Antibody Fv variants against the HPr domain of multiphosphoryl transfer protein

Target, the HPr domain of Escherichia coli O157:H7 multiphosphoryl transfer protein: MLTIQFLCPLPNGLHARPAWELKEQCSQWQSEITFINHRQNAKADAKSSLALIGTGTLFNDSCSLNISGSDEEQARRVLEEYIQVRFIDS

Starting Fv, with heavy chain (HC) and light chain (LC) each numbered sequentially: VH: EVQLVQSGAEVKKPGSSVKVSCKASGGTYSFRLVSWVRQAPGQGLEWMGVIIPKDGKTNYAQKFQGRVTITADESTSTAYMELSSLRSEDTAVYYCARGPGNYIYIAYWGQGTLVTVSS VL: NFMLTQPHSVSESPGKTVTISCTRSSGSIEFEGAQWYQQRPGSAPTTVIYENSKRPSGVPDRFSGSIDSSSNSASLTISGLKTEDEADYYCQSTELSNKIFVFGGGTKLTVL

Computed backbone of the complex, before any changes:
Amino acid sequence: MLTIQFLCPLPNGLHARPAWELKEQCSQWQSEITFINHRQNAKADAKSSLALIGTGTLFNDSCSLNISGSDEEQARRVLEEYIQVRFIDS
Amino acid sequence: EVQLVQSGAEVKKPGSSVKVSCKASGGTYSFRLVSWVRQAPGQGLEWMGVIIPKDGKTNYAQKFQGRVTITADESTSTAYMELSSLRSEDTAVYYCARGPGNYIYIAYWGQGTLVTVSS
Amino acid sequence: NFMLTQPHSVSESPGKTVTISCTRSSGSIEFEGAQWYQQRPGSAPTTVIYENSKRPSGVPDRFSGSIDSSSNSASLTISGLKTEDEADYYCQSTELSNKIFVFGGGTKLTVL
């Protein structure tokens, strides 16, 4: 299992649009990917936008993506770039 | 590339305060998390506290609660740590430590600032 | 909060492999994360491992990080030891919910 740890960069939180975009990025991988909001102690299947919204994630919350599977190394590398570069635009 | 430059060494008397600055220069990274860490002579690293500059929220180690104040100025990419009611055991090198972008981990360390507390 | 326990010192010969352990007293080190820092005498620390096993750019691949979930511990492994690896090594972990950072006591690595 590999992890990506980040501060939620979304000023309006993990609402419908960014949750859908994150789900699309995570759904490309065979690995199981779990999203964790550490403030809320909430876990979600990162391949479900409804589950992601349900975590109640707000700006600057400590978050993790936990990645486990045969393609976990490549998934971690690509998703880290997404989180740092493209997940912060809304 | 990215460099963290801290203010110079200081000599302080017991009971006074010190304010150390940490300016980020070079590179294109935005800093979302800044920690302050100190190291007394011959001792290990001791975390003092953190700030998230964008919202000004802080959390301090219990040992320093009430004596430490961490602040940041986003417009100058500068963070500050102020320690009050100084004692001789506060003699240490004080480091700023920054995580770039949305990272939580520390990627960059300042050069350190020696603060000597003596009568 | 929690504590991180490291051995006080380790030593090994040039060209060999050393492993430095770091045990977390409570909360999952795997999920909260482990970082490793190298500090040479008179110098500021530098980050050698983050997020359990990732190397920052410029850190040689002979440095590796791993987690043992059953013992709730992290390990730093340095293969092909060089004399310049002689330093103090600190593990660090987090209480992510409150953004609290904790350092281990440090391990002095001697390269004989």
């Amino acid at each position: 299992m590999l992890t990506i740890q980040f501060l939620c960069p979304l000023p309006n939180g993990l609402h419908a649009r960014p949750a859908w975009e994150l789900k699309e990025q995570c759904s490309q991988w065979q690995s199981e990917i779990t999203f964790i909001n550490h403030r809320q102690n909430a876990k979600a299947d990162a391949k479900s936008s409804l589950a992601l919204i349900g975590t109640g994630t707000l700006f600057n919350d400590s978050c993790s993506l936990n990645i486990s599977g045969s393609d976990e190394e490549q998934a971690r590398r690509v998703l880290e770039e997404y989180i740092q570069v493209r997940f912060i635009d809304s | 590339e990215v460099q963290l430059v801290q203010s110079g060494a200081e000599v302080k008397k017991p009971g006074s305060s010190v304010k150390v600055s940490c300016k980020a220069s070079g590179g294109t990274y935005s800093f979302r998390l800044v920690s302050w860490v100190r190291q007394a002579p011959g001792q290990g690293l001791e975390w003092m506290g953190v700030i998230i500059p964008k919202d000004g929220k802080t959390n301090y180690a219990q040992k320093f609660q009430g004596r430490v104040t961490i602040t940041a100025d986003e417009s100058t990419s500068t963070a500050y740590m102020e320690l009050s009611s100084l004692r001789s055991e506060d003699t240490a090198v004080y480091y700023c430590a920054r995580g770039p972008g949305n990272y939580i981990y520390i990627a960059y360390w300042g050069q350190g600032t020696l603060v000597t507390v003596s009568s | 909060n929690f504590m991180l326990t490291q051995p006080h010192s380790v030593s090994e010969s040039p060209g060999k492999t050393v492993t430095i352990s770091c045990t977390r007293s409570s909360g999952s080190i795997e999920f909260e994360g482990a970082q490793w820092y190298q500090q040479r005498p008179g110098s500021a620390p530098t980050t050698v491992i983050y997020e359990n096993s990732k190397r920052p750019s410029g850190v040689p691949d002979r440095f590796s990080g791993s987690i043992d979930s059953s013992s709730n511990s992290a390990s730093l492994t340095i293969s092909g030891l060089k004399t310049e690896d002689e330093a103090d090594y600190y593990c660090q972990s987090t209480e992510l919910s409150n953004k609290i950072f904790v350092f281990g006591g440090g391990t002095k690595l001697t390269v004989l």

All structures and binding effects here were predicted by computation and are not experimental findings.

1. Relative to the starting reference, asparagine in place of HC Ser30 with phenylalanine in place of HC Tyr103 was predicted to bind far worse. The CDR-H1 serine had made no stable contact, while the CDR-H3 tyrosine had rested against target Glu80 and Gln84. The mutant could not be placed reliably, and neither edit could be blamed alone.

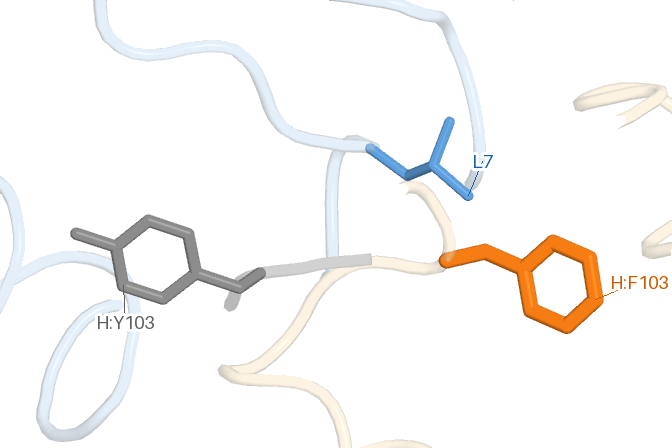
Phenylalanine in place of HC Tyr103 near target Leu7, with the old binder overlaid on the new pose (old side chain gray, new orange, target blue). The close-ups each come from a single predicted structure, whose polar contacts are dashed; only those that persist from model to model count as bonds in the text.

2. The mutant with lysine in place of HC Pro100 showed a predicted gain in affinity and became the reference. Both CDR-H3 residues only grazed target Gln84, so removing proline may have acted through loop shape. LC Leu96 gained packing against target Ser62, while LC Phe31 left target Asn66 and LC Glu51 lost its salt bridge to target Arg76.

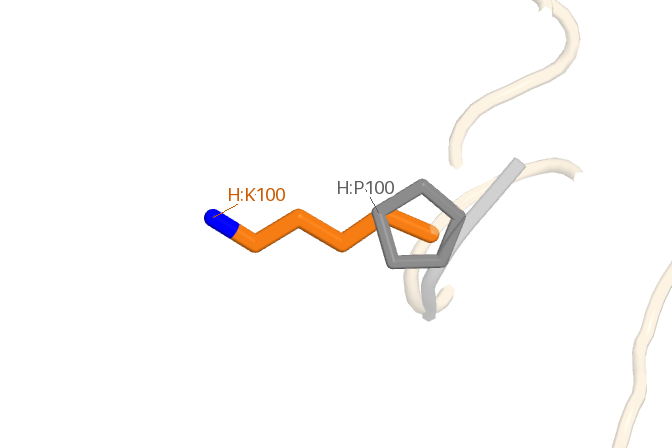
Lysine in place of HC Pro100, with no target residue close enough to draw.

3. Here histidine in place of LC Tyr50 kept predicted binding steady and was not retained. This framework position lost its hydrogen bond to target Glu80, which the shorter histidine scarcely reached, suggesting that the bond was dispensable.

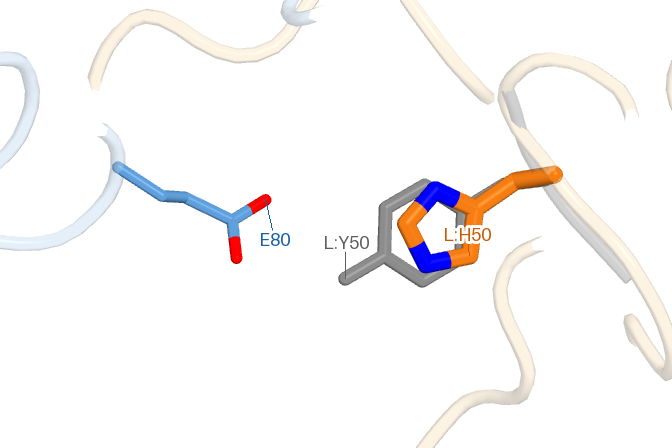
Histidine in place of LC Tyr50, with target Glu80.

4. Tyrosine in place of HC Leu33 with lysine in place of LC Tyr50 pushed predicted binding sharply downward. The CDR-H1 leucine had made a nonpolar contact with target Leu7, and LC Tyr50 had bonded to target Glu80. Crowding by the new ring or a poorly accommodated charge was possible, but no dependable structure emerged to test either idea.

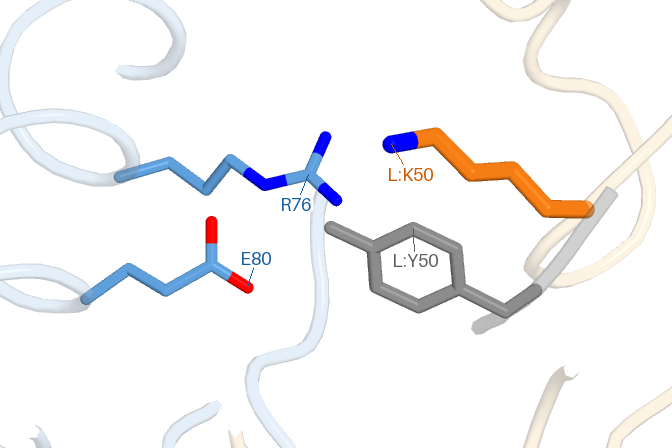
Lysine in place of LC Tyr50, with target Arg76 and Glu80.

5. When leucine in place of LC Glu32 was modeled, the complex was strongly destabilized. This CDR-L1 position kept its backbone hydrogen bond to target Gln5, so its own contacts did not explain the loss. Indirect changes may have mattered: despite some gains elsewhere, LC Tyr50 and LC Ser53 lost hydrogen bonds to target Glu80 and Arg76, respectively, and LC Glu51 stopped packing against target Gln5.

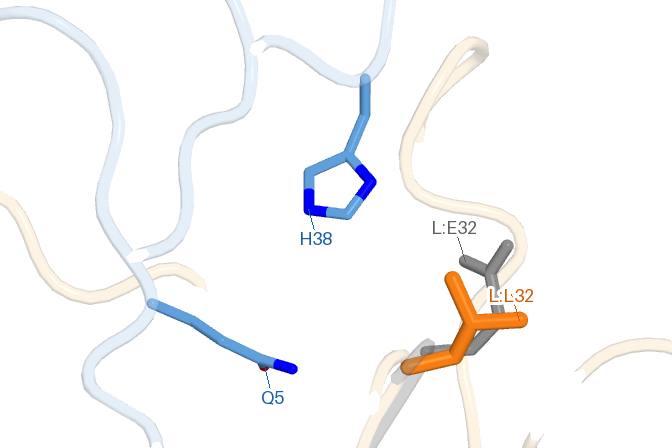
Leucine in place of LC Glu32, with target Gln5 and His38.

6. Predicted affinity improved with leucine in place of HC Pro53 and lysine in place of HC Tyr103, and both entered the reference. In CDR-H2, the leucine backbone formed a hydrogen bond to target Asn60, perhaps using the amide hydrogen that proline lacks. The lysine traded tyrosine's contacts with target Glu80 for a hydrogen bond to the target Gln5 backbone. Either edit could have supplied the gain.

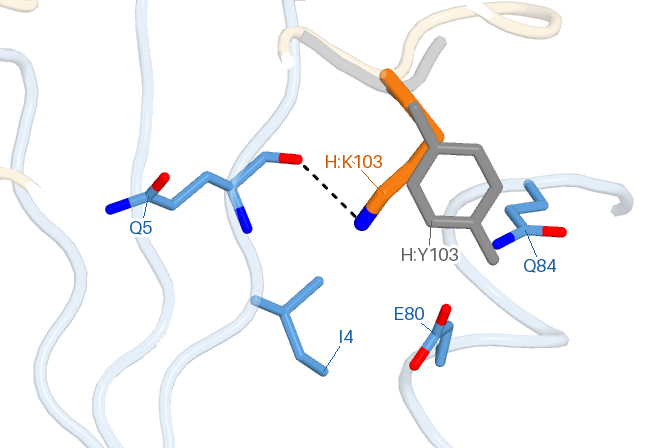
Lysine in place of HC Tyr103, with target Ile4, Gln5, Glu80 and Gln84.

7. Relative to the reference, aspartate in place of LC Phe31 with glutamine in place of LC Lys54 was predicted to bind better, and both were carried forward. The CDR-L1 aspartate gave up packing against target Met1 and Asn66 but kept the backbone bond to target Gln5. The CDR-L2 glutamine stayed against target Arg76 and added a hydrogen bond to it. Removing a positive charge beside arginine plausibly helped, though the edits were not tested separately.

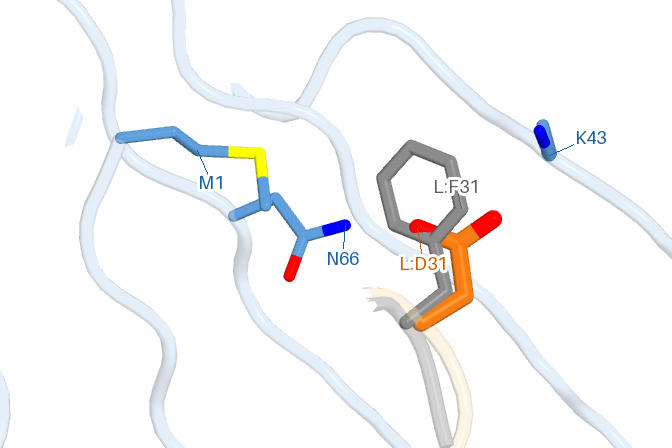
Aspartate in place of LC Phe31, with target Met1, Lys43 and Asn66.

8. The mutant with tyrosine in place of LC Glu32 and lysine in place of LC Ser97 showed essentially no change in predicted affinity and was set aside. In CDR-L3, the lysine lay against target Arg39, where serine had met target His38. Tyrosine preserved the backbone bond to target Gln5, suggesting that lost charge alone had not caused leucine's earlier penalty.

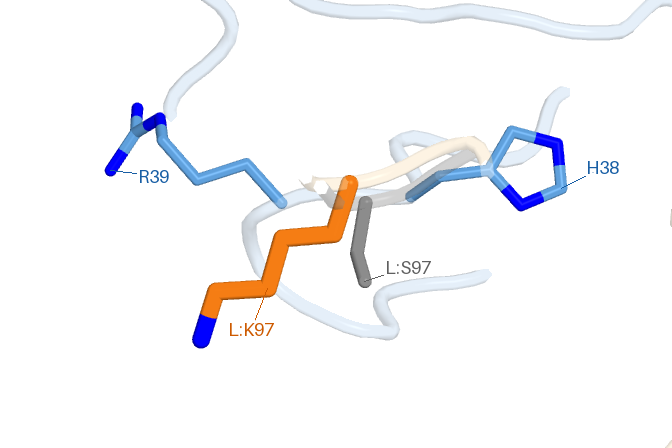
Lysine in place of LC Ser97, with target His38 and Arg39.

9. Here leucine in place of HC Ile104 with threonine in place of LC Gly33 held predicted binding level, and the reference stood. The CDR-H3 leucine still touched target Phe6, Leu7 and Ser62, but no longer Gln5. Threonine reached further than glycine, packing against target Thr3 and Gln5 and hydrogen bonding to the latter. Gains and losses may have cancelled.

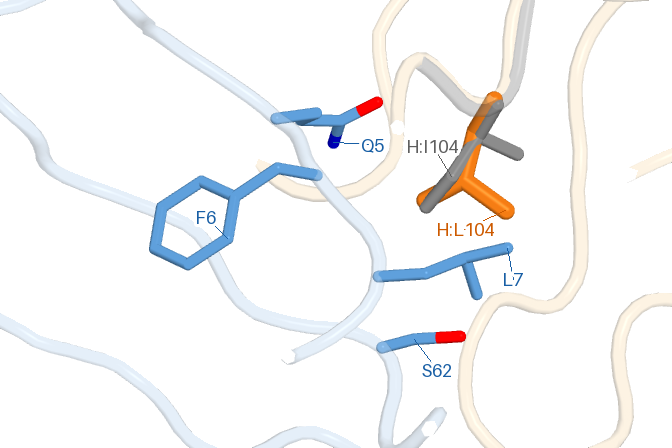
Leucine in place of HC Ile104, with target Gln5, Phe6, Leu7 and Ser62.

10. Arginine in place of HC Lys103 basically moved predicted binding nowhere and was not kept. The reference lysine by then formed a salt bridge with target Glu80. Arginine, also long and positive, preserved it and the bond to the target Gln5 backbone. An added hydrogen bond to target Gln84 coincided with HC Asn102 losing its own.

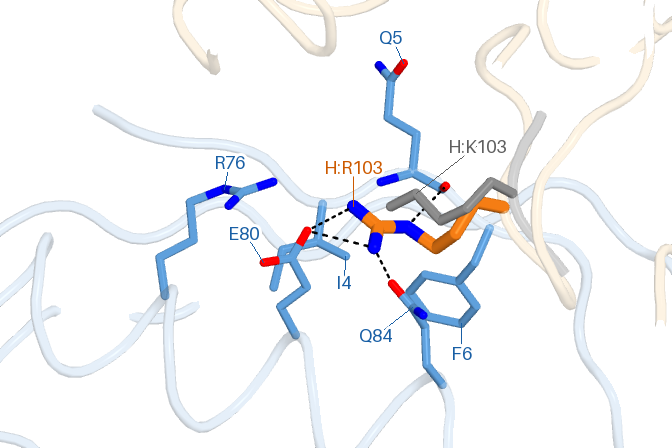
Arginine in place of HC Lys103, with target Gln5, Arg76, Glu80 and Gln84.

11. When asparagine in place of HC Gly101 was modeled, the complex was essentially unaffected, and glycine stayed. Both residues merely brushed target Gln84, so the added CDR-H3 side chain apparently found no partner.

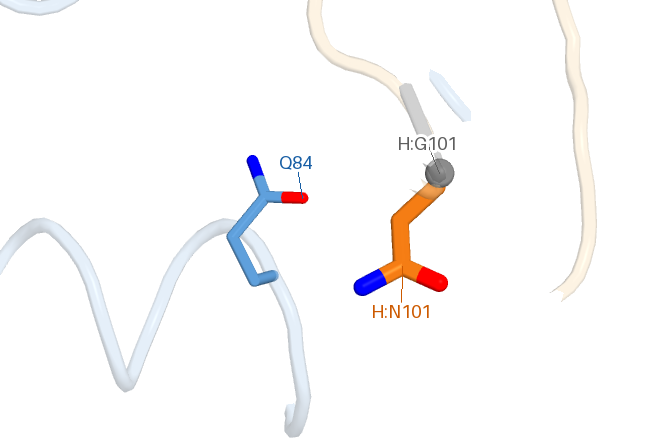
Asparagine in place of HC Gly101, with target Gln84.

12. Predicted affinity with phenylalanine in place of HC Lys103 and valine in place of LC Ala34 was about unchanged, and neither was adopted. The ring lay against target Ile4, Glu80, Ile83 and Gln84. Wider packing and less repulsion from target Arg76 may have offset the lost salt bridge and hydrogen bond. Neither residue at LC position 34 made lasting target contact.

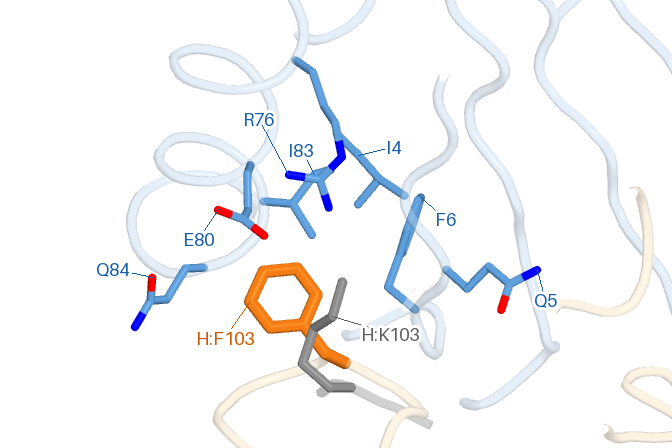
Phenylalanine in place of HC Lys103, with target Ile4, Glu80, Ile83 and Gln84.

13. Relative to the reference, phenylalanine in place of HC Lys103 with asparagine in place of LC Gln54 was predicted to bind about the same and was dropped. The ring packed as before, and the shorter amide still hydrogen bonded to target Arg76. With phenylalanine tolerated twice, the loss in mutant 1 probably involved its other edit or its earlier background.

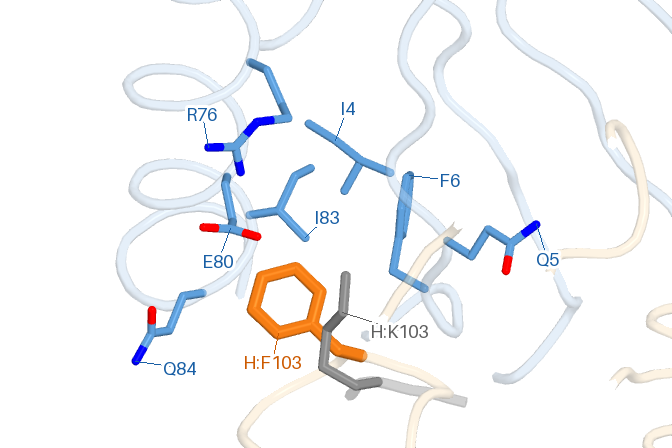
Phenylalanine in place of HC Lys103, with target Ile4, Arg76, Glu80, Ile83 and Gln84.

14. The mutant with serine in place of HC Arg32 showed no clear change in predicted affinity, and arginine stayed. The small CDR-H1 serine lost the packing and hydrogen bond with target Asn60 and hardly reached target Leu7. The HC Leu53 backbone bond to target Asn60 also vanished, suggesting that neither bond was essential.

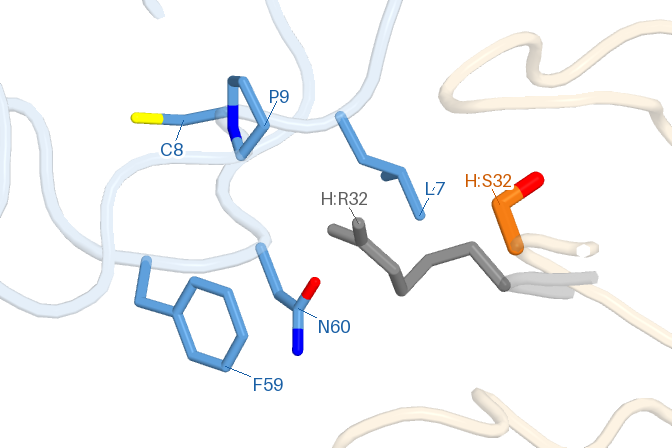
Serine in place of HC Arg32, with target Leu7, Pro9, Phe59 and Asn60.

The best design was mutant 7, predicted to bind far better than the start. It carried HC Leu53, HC Lys100, HC Lys103, LC Asp31 and LC Gln54.

Final sequence: VH: EVQLVQSGAEVKKPGSSVKVSCKASGGTYSFRLVSWVRQAPGQGLEWMGVIILKDGKTNYAQKFQGRVTITADESTSTAYMELSSLRSEDTAVYYCARGKGNKIYIAYWGQGTLVTVSS VL: NFMLTQPHSVSESPGKTVTISCTRSSGSIEDEGAQWYQQRPGSAPTTVIYENSQRPSGVPDRFSGSIDSSSNSASLTISGLKTEDEADYYCQSTELSNKIFVFGGGTKLTVL

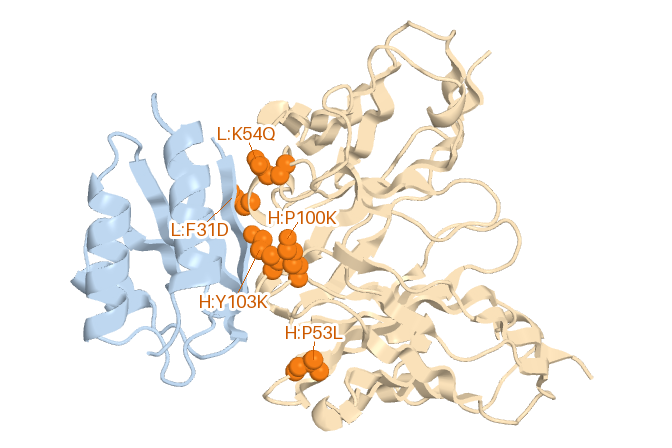
The whole final complex, with the target pale blue, the binder pale orange and side chains that differ from the start as orange spheres.

The predictions favored a binder that gripped the target strand from Ile4 to Leu7. HC Asn102 paired backbone to backbone with target Leu7, and the aliphatic side chains of HC Leu33, HC Ile52 and HC Ile104 gathered around that leucine. Target Gln5 formed hydrogen bonds with LC Glu51 and the backbones of LC Asp31 and LC Glu32.

Along the target helix, the favored design met target Arg76 with an acid at LC position 51 and a neutral amide at LC position 54. HC position 103 accepted a long positive side chain or, in later backgrounds, phenylalanine beside target Glu80 and Gln84. Lysine was preferred to proline at HC position 100, and replacing HC Pro53 was part of another predicted gain.

The predictions argued against leucine at LC position 32 and against two pairs: HC Tyr33 with LC Lys50, and HC Asn30 with HC Phe103. An extra hydrogen bond alone was a poor guide to predicted affinity.